Mutating a minibinder against an Entamoeba invadens Myb-like protein

A tyrosine stands out at one end of this helical site on the Myb-like domain-containing protein from Entamoeba invadens IP1, among aliphatic patches and charged side chains. The starting binder, 89 residues long, met the site with its first and third helices. All structures here, and all gains, losses and ties, were computed rather than measured.

Target sequence: MWTTTEQLVLIESIQYCRPQSISEWKYVSDVLIKTLCFDGPVDASKFTERECLDQFKSLEKMYEEKIPPQYPTLAAINFLLRRKRIEELDEAIFQSKQNLMKLQQIV

Starting binder: MDEVLEEALKALAALERLLLRVRVVAVPGGDEDIEEAEEEFEEVYEALEEWFEEVTDESDENGDGDREFIEEVKERAKELQDRFKARFQ

Structure prediction before any mutation:
């Protein structure tokens, strides 16, 4: 299961690497793994070139009806993932606020 | 007030994306792309700082729910800035 942040890093990696062949997806995988490693150890078997390609195809299928017909696909997926991330941040901040209010009630 | 808070969330998400982008471009050594991302990050962060100042002055009017939200956004933005700067020290 890929998080929204992992999916965003995937899209950024694809935009930078611009793979034109199956073998070039190895570069996408390498960039993605190294990027995620900034935050700690990464399970490389989760982010192989095949997993990266499959995840991208899944994102294309997930959003295909929301992407305007002549709009660049990568940019559209990036935008839609960023909107999803905004919703996740809103929920995370709400949860932090609820936890703080519960602690204040105990005190 | 939801619309103002939504703009702050958009800015926070933009800072997060720019951190991720700079990490991506740094792997192959894209110096020009790094500089571009640094400029965007600073622009977004400065805009968010101005927002904090405006909203903090208004929160003296006892907007408790908004104050807690503002503080959380501020903490998360600062964390992202620290992580961004650590990449380039």
């Amino acid at each position: 299961m890929w998080t929204t942040t992992e999916q965003l890093v995937l899209i950024e990696s694809i935009q930078y690497c611009r793979p034109q062949s199956i073998s070039e997806w190895k570069y996408v995988s390498d960039v993605l793994i190294k990027t995620l490693c900034f935050d700690g150890p990464v399970d490389a078997s989760k982010f192989t070139e095949r997993e990266c390609l499959d995840q991208f195809k899944s994102l294309e299928k997930m959003y295909e009806e929301k992407i305007p017909p002549q709009y660049p696909t990568l940019a559209a997926i990036n935008f839609l993932l960023r909107r999803k991330r905004i919703e996740e941040l809103d929920e995370a901040i709400f949860q932090s606020k609820q936890n703080l209010m519960k602690l204040q009630q105990i005190v | 007030m939801d619309e103002v808070l939504e703009e702050a969330l958009k800015a926070l998400a933009a800072l997060e994306r720019l951190l991720l982008r700079v990490r991506v471009v740094a792997v192959p050594g894209g110096d020009e792309d790094i500089e571009e991302a640094e400029e965007e990050f600073e622009e977004v962060y400065e805009a968010l700082e101005e927002w904090f100042e405006e909203v903090t002055d208004e929160s003296d009017e006892n907007g408790d729910g908004d104050r807690e939200f503002i503080e959380e956004v501020k903490e998360r933005a600062k964390e992202l800035q620290d992580r961004f700067k650590a990449r380039f020290q």

Mutations always refer to the binder, and each mutant was made from and compared with the best design so far.

1. The model said V25W left the interface about as strong as before. In helix 1, both valine and tryptophan lay against target Y16, and the larger ring found no additional partner. The starting design stayed.

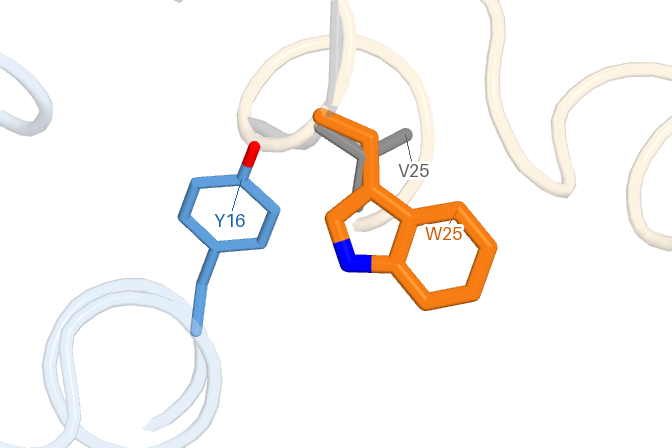
V25W beside target Y16, with the old side chain gray, the new one orange and target residues blue. In every panel, a dashed line is a polar contact in that particular model; the discussion ignores those that don't recur across predictions.

2. A13L/R87M was likely very detrimental to binding. A13 had sat against target I86, and R87 in helix 3 against target F38, but the mutant could not be placed reliably. Leucine may have crowded the space around the alanine, though neither mutation was tested alone.

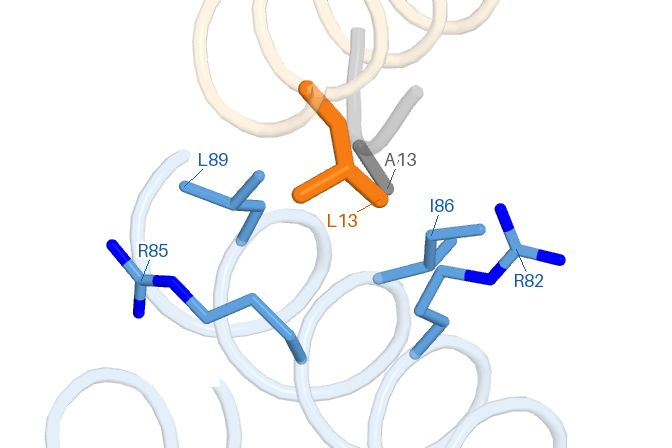
A13L with target R82, R85, I86 and L89.

3. V4E/L20I made predicted binding stronger and became the best design so far. Position 4 had no lasting target contact either way. At position 20 in helix 1, leucine had touched target T5 and V9, whereas isoleucine touched V9 and E12, and binder E16 gained contact with target L89. A better fit for the branched side chain is plausible, but the credit belongs to the pair.

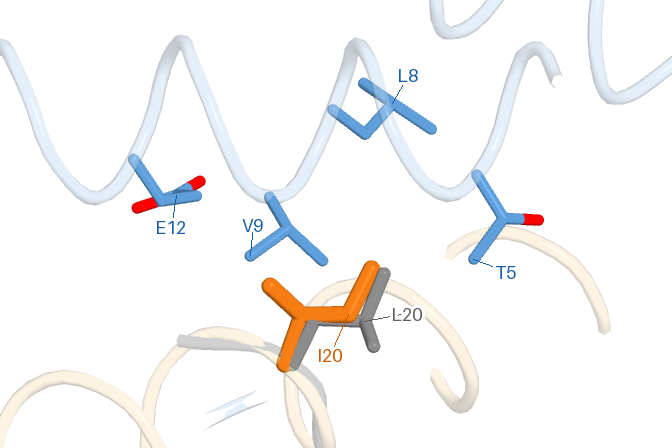
L20I with target T5, L8, V9 and E12.

4. Swapping in E68Y gave a stronger predicted binder, and it was carried forward. The glutamate in helix 3 had rested against target K97 and L100. Tyrosine kept these, reached target I93 and S96, and hydrogen-bonded to S96 and the backbone of S96 and K97. Its ring probably suited this largely aliphatic surface while its hydroxyl supplied a polar anchor.

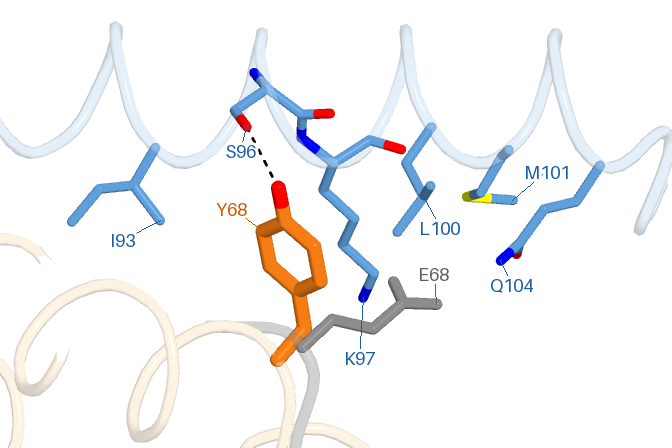
E68Y with target I93, S96, K97, L100, M101 and Q104.

5. The model said Y68D/R83M weakened the interface greatly. Aspartate only grazed target L100, giving up the tyrosine's packing and hydrogen bonds. Further along helix 3, neutral methionine could not replace the salt bridge from binder R83 to target D39. Either loss could have contributed.

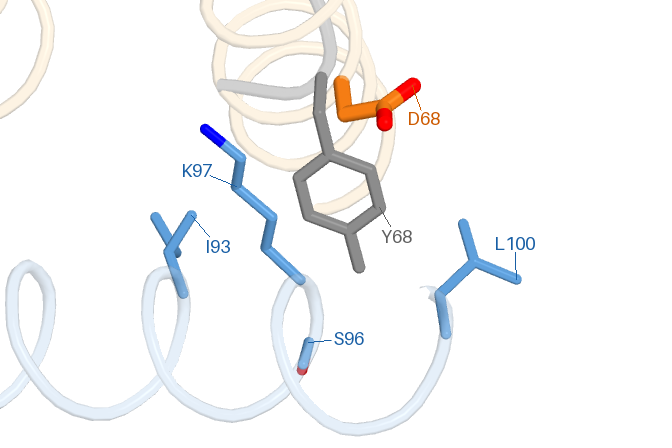
Y68D with target I93, S96, K97 and L100.

6. L12H/E16D/V27P/E72M was likely far worse for binding. Binder L12 and E16 had contacted target L89, with E16 also pairing with target R85; V27 had touched target V31 and K34, and E72 target I93. No dependable complex emerged. A polar ring, a shortened acid and a helix-disrupting proline were all possible causes.

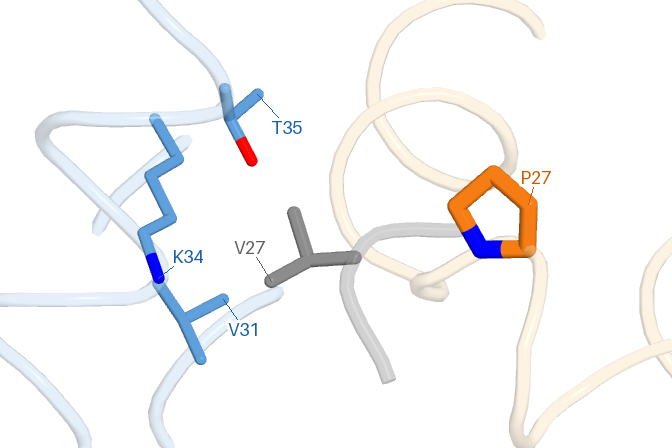
V27P with target V31, K34 and T35, the mutant laid onto the earlier design's pose.

7. Y68I/V73L made predicted binding much weaker. Isoleucine kept only target K97 from the tyrosine's contacts and had no hydroxyl to offer. Leucine at 73 in helix 3 met target I93 more fully than valine had, which apparently could not compensate.

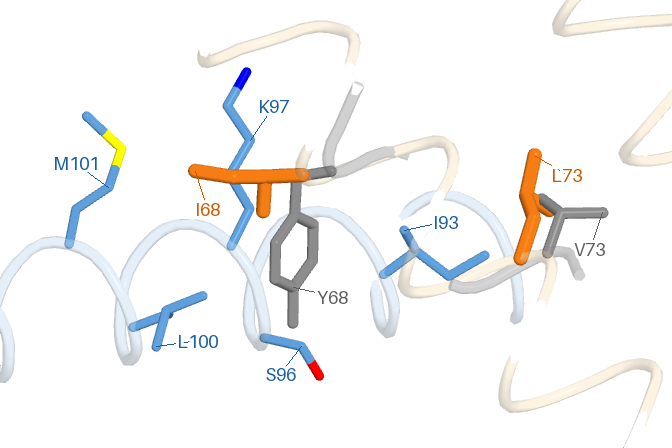
Y68I/V73L with target I93, S96, K97, L100 and M101.

8. Swapping in L12F/F69V left a much weaker predicted binder. Position 12 still touched target L89, and position 69 target I93. However, binder E16 lost target L89, R76 lost target I93, and Y68 lost its hydrogen bond to the target K97 backbone. Adding bulk on one helix while removing it from the other may have disturbed their joint fit.

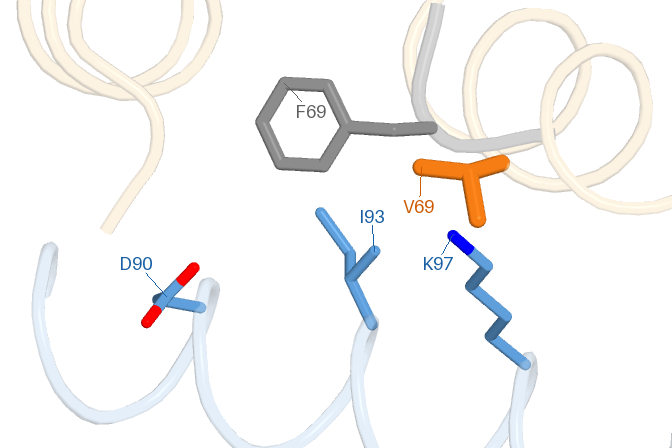
F69V with target D90, I93 and K97.

9. The model said G65V/R76L weakened the interface. In helix 3, G65 had skimmed target K97, while valine made no persistent contact. R76 had lain against target I93, but the shorter leucine only brushed it and L89. Binder L9 and E16 also lost target L89, and a new salt bridge from binder D66 to target K97 did not rescue the mutant.

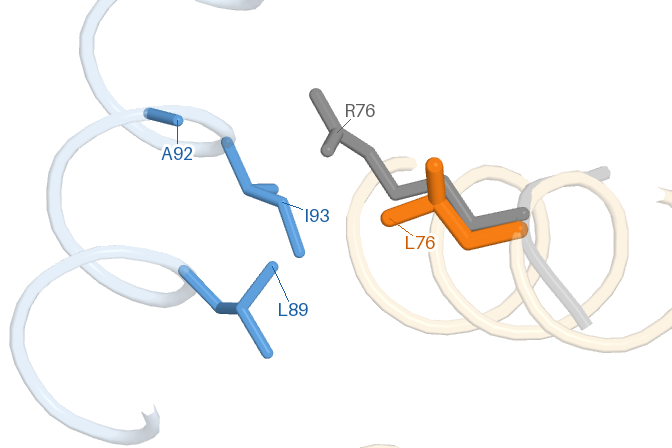
R76L with target L89, A92 and I93.

10. L9W was likely very detrimental to binding. Leucine in helix 1 had fitted against target I86, L89 and D90, and tryptophan added I93. Yet binder K10 lost target I86, and L12 and E16 lost target L89. The large ring seemingly gained its own contact by holding its neighbors away.

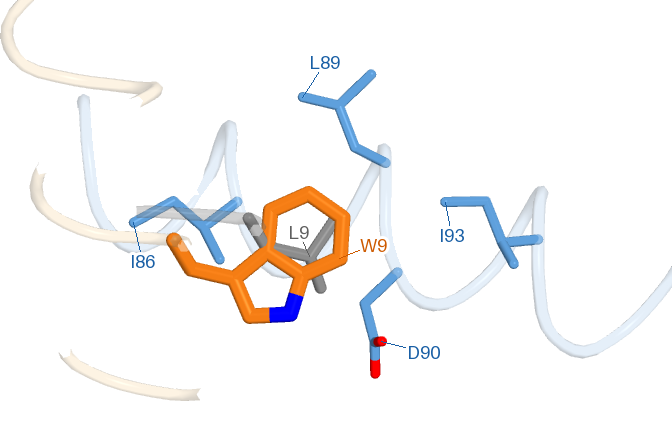
L9W with target I86, L89, D90 and I93.

11. R76I/R83A made predicted binding weaker. Isoleucine preserved the contact with target I93, but alanine gave up the salt bridge to target D39, and binder L12 and E16 slipped off target L89. As in mutant 5, removing the charge at binder position 83 accompanied a decline, again alongside another mutation.

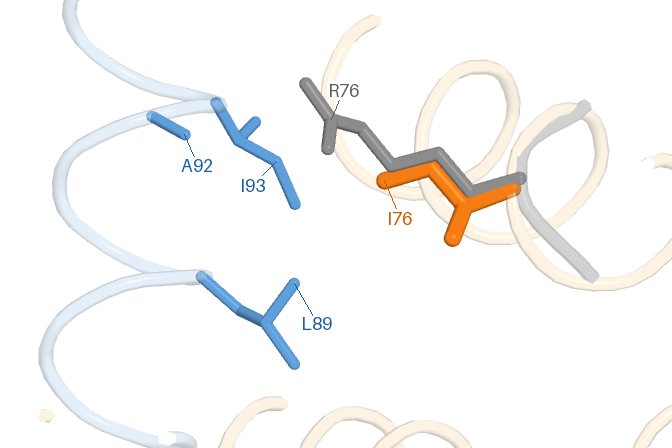
R76I with target L89, A92 and I93.

12. Swapping in E16D/D33F/Y68I/V73W gave a far weaker predicted binder, docked in a different pose. D16 paired with target R82 instead of R85. Binder position 33 in helix 2 lost its faint contact with target Y16, and neither I68 nor W73 held onto the target. The added hydrophobic groups thus found no steady partners.

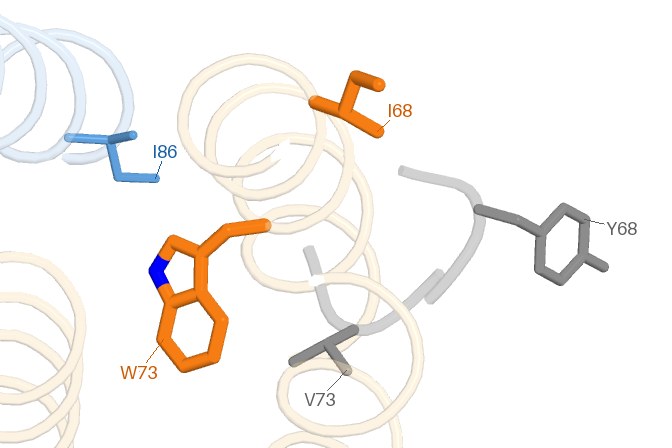
Y68I/V73W with target I86, the old binder laid onto the new pose.

13. The model said P28E left the interface about equally strong, so it was not kept. Proline at the end of helix 1 had touched target Y16. Glutamate also reached target Y27 and V31 and hydrogen-bonded to Y27. The cost of partly burying a charge may have cancelled those gains.

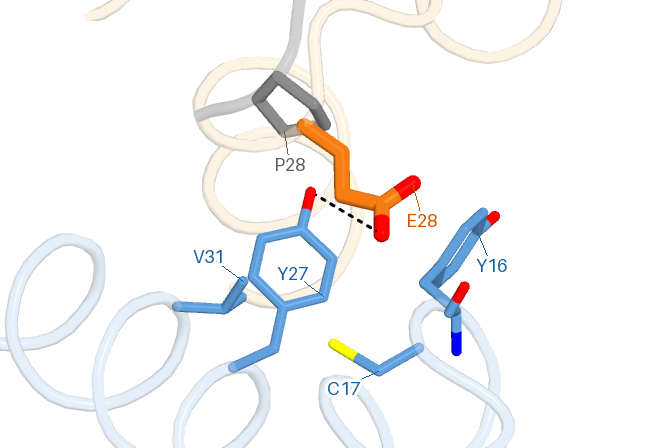
P28E with target Y16, C17, Y27 and V31.

14. E16A was likely very harmful to binding. The glutamate had formed a salt bridge with target R85 and leaned against L89; with alanine, no trustworthy binding mode was found. This single mutation suggested that a long acidic side chain here helped fix helix 1 in place.

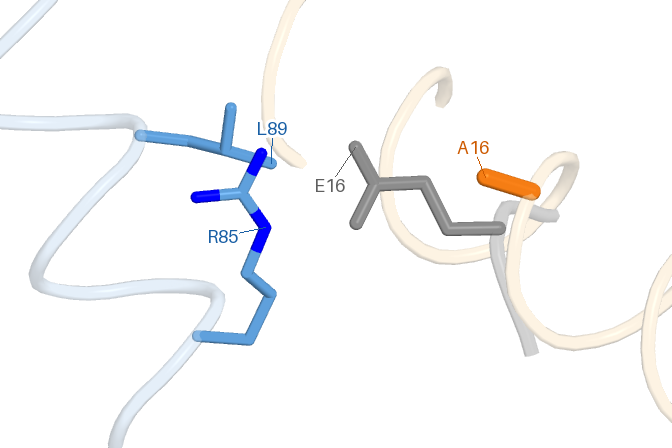
E16A with target R85 and L89.

15. L12F/I20V/R23K/F69D made predicted binding far weaker. The original residues had contacted target L89, V9/E12, F38/D39 and I93, respectively, and the mutant's placement was uncertain. Putting aspartate beside hydrophobic target I93 looked unfavorable, but could not be separated from the other changes.

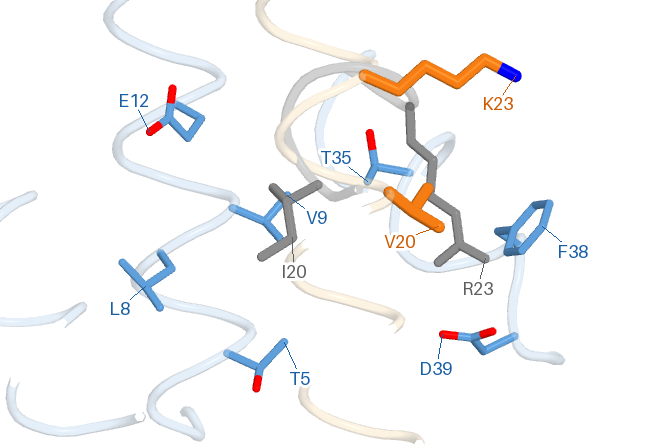
I20V/R23K with target T5, L8, V9, E12, T35, F38 and D39.

16. Swapping in E16S/R21S/V25M/R87E left a much weaker predicted binder, without a credible docking position. Binder R21 had only grazed target E12, while V25 and R87 had touched target Y16 and F38. Given mutant 14, losing the glutamate that paired with target R85 might have been enough.

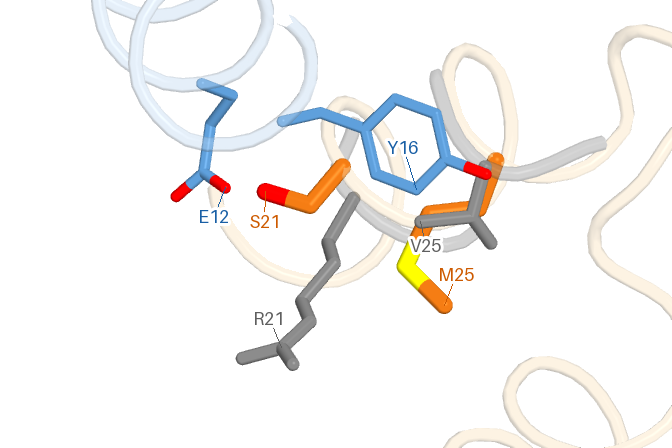
V25M/R21S with target E12 and Y16, the mutant laid onto the earlier design's pose.

17. The model said A13V/P28L strengthened the interface, making this the best design so far. Valine extended the alanine's contact with target I86 to R82 and R85. Leucine at 28 added target Y27 and V31 to Y16, as glutamate had, but without a charge. Binder E6 also gained a salt bridge to target R83, though L9 and E16 lost target L89. Modest hydrophobic growth probably helped, with each mutation's share unknown.

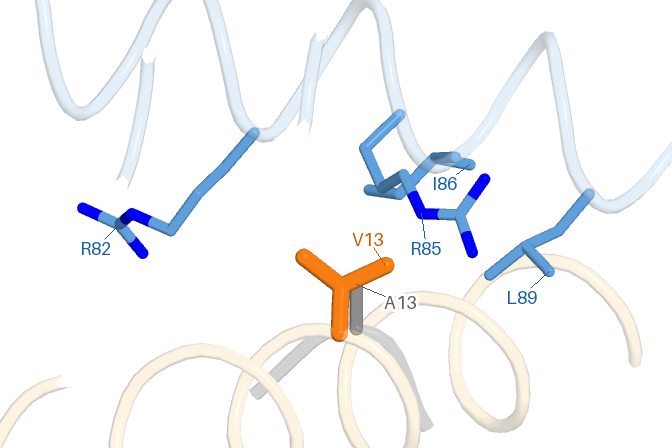
A13V with target R82, R85, I86 and L89.

18. I20L/R21P/R23W/Y68N was likely very detrimental to binding, and the model could not settle on a complex. I20 had touched target V9 and E12, and R21 target E12 and Y16. The mutations put proline inside helix 1, removed R23's salt bridge to target D39 and took away the ring lying along target I93 to L100. Any of these could have hurt.

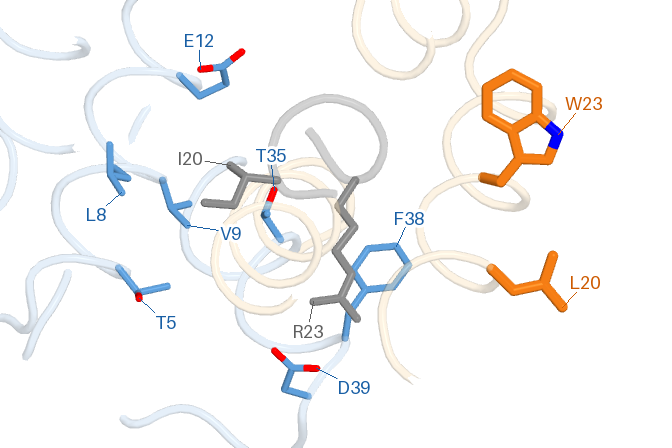
I20L/R23W with target T5, L8, V9, E12, T35, F38 and D39, the mutant laid onto the earlier design's pose.

19. R17V/V22A/R83K/R87D made predicted binding stronger and was kept. R17 in helix 1 had paired with target E12 but sat close to the like-charged target R82. Valine instead nestled against target L8 and R82, perhaps easing repulsion, although binder R21 now approached that arginine. Position 22 stayed off the interface, K83 preserved the salt bridge to target D39, and D87 still touched target F38, joined by binder F88. No mutation's effect was isolated.

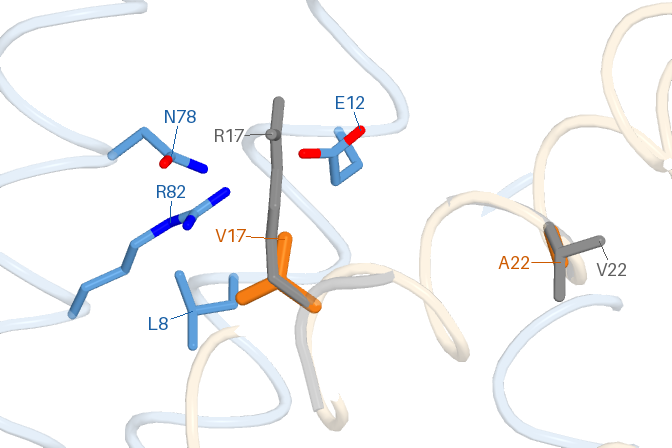
R17V/V22A with target L8, E12, N78 and R82.

Mutant 19 was the best overall, with a confidently modelled interface and far better predicted binding than the start. It carried V4E/A13V/R17V/L20I/V22A/P28L/E68Y/R83K/R87D.

Final binder: MDEELEEALKALVALEVLLIRARVVAVLGGDEDIEEAEEEFEEVYEALEEWFEEVTDESDENGDGDRYFIEEVKERAKELQDKFKADFQ

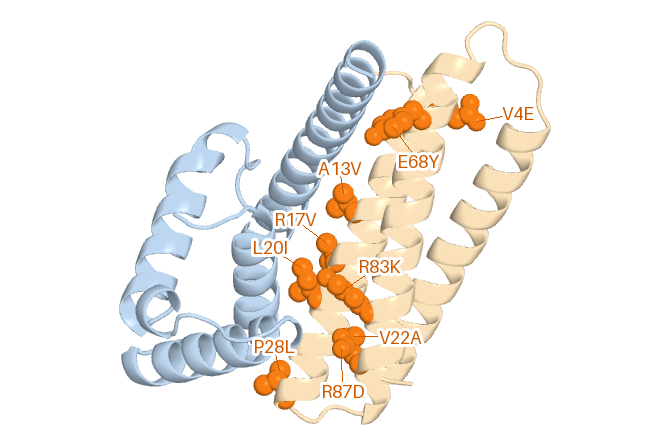
The final complex, with the target pale blue, the binder pale orange and side chains that differ from the start as orange spheres.

For this target, the predictions most clearly favored three binder residues, each tested alone: glutamate at 16 to pair with target R85, tyrosine at 68 to cover target I93 to L100 and hydrogen-bond to S96, and leucine rather than tryptophan at 9 beside target I86.

On evidence from combined mutations, they also favored aliphatic residues along helix 1: leucine at 12 against target L89, valines at 13 and 17 by target R82, isoleucine at 20 against target V9, and leucine at 28 by target Y16 and Y27. The best design retained positive charges at 23 and 83 facing target D39, and phenylalanine at 69 against target I93.

The predictions argued against shortening binder E16, replacing Y68, neutralizing 83, or putting large rings at 9 and 12. Prolines inside helix 1 appeared only in poorly scoring combinations. Extra contacts alone did not ensure better predicted binding, especially when neighboring residues lost theirs.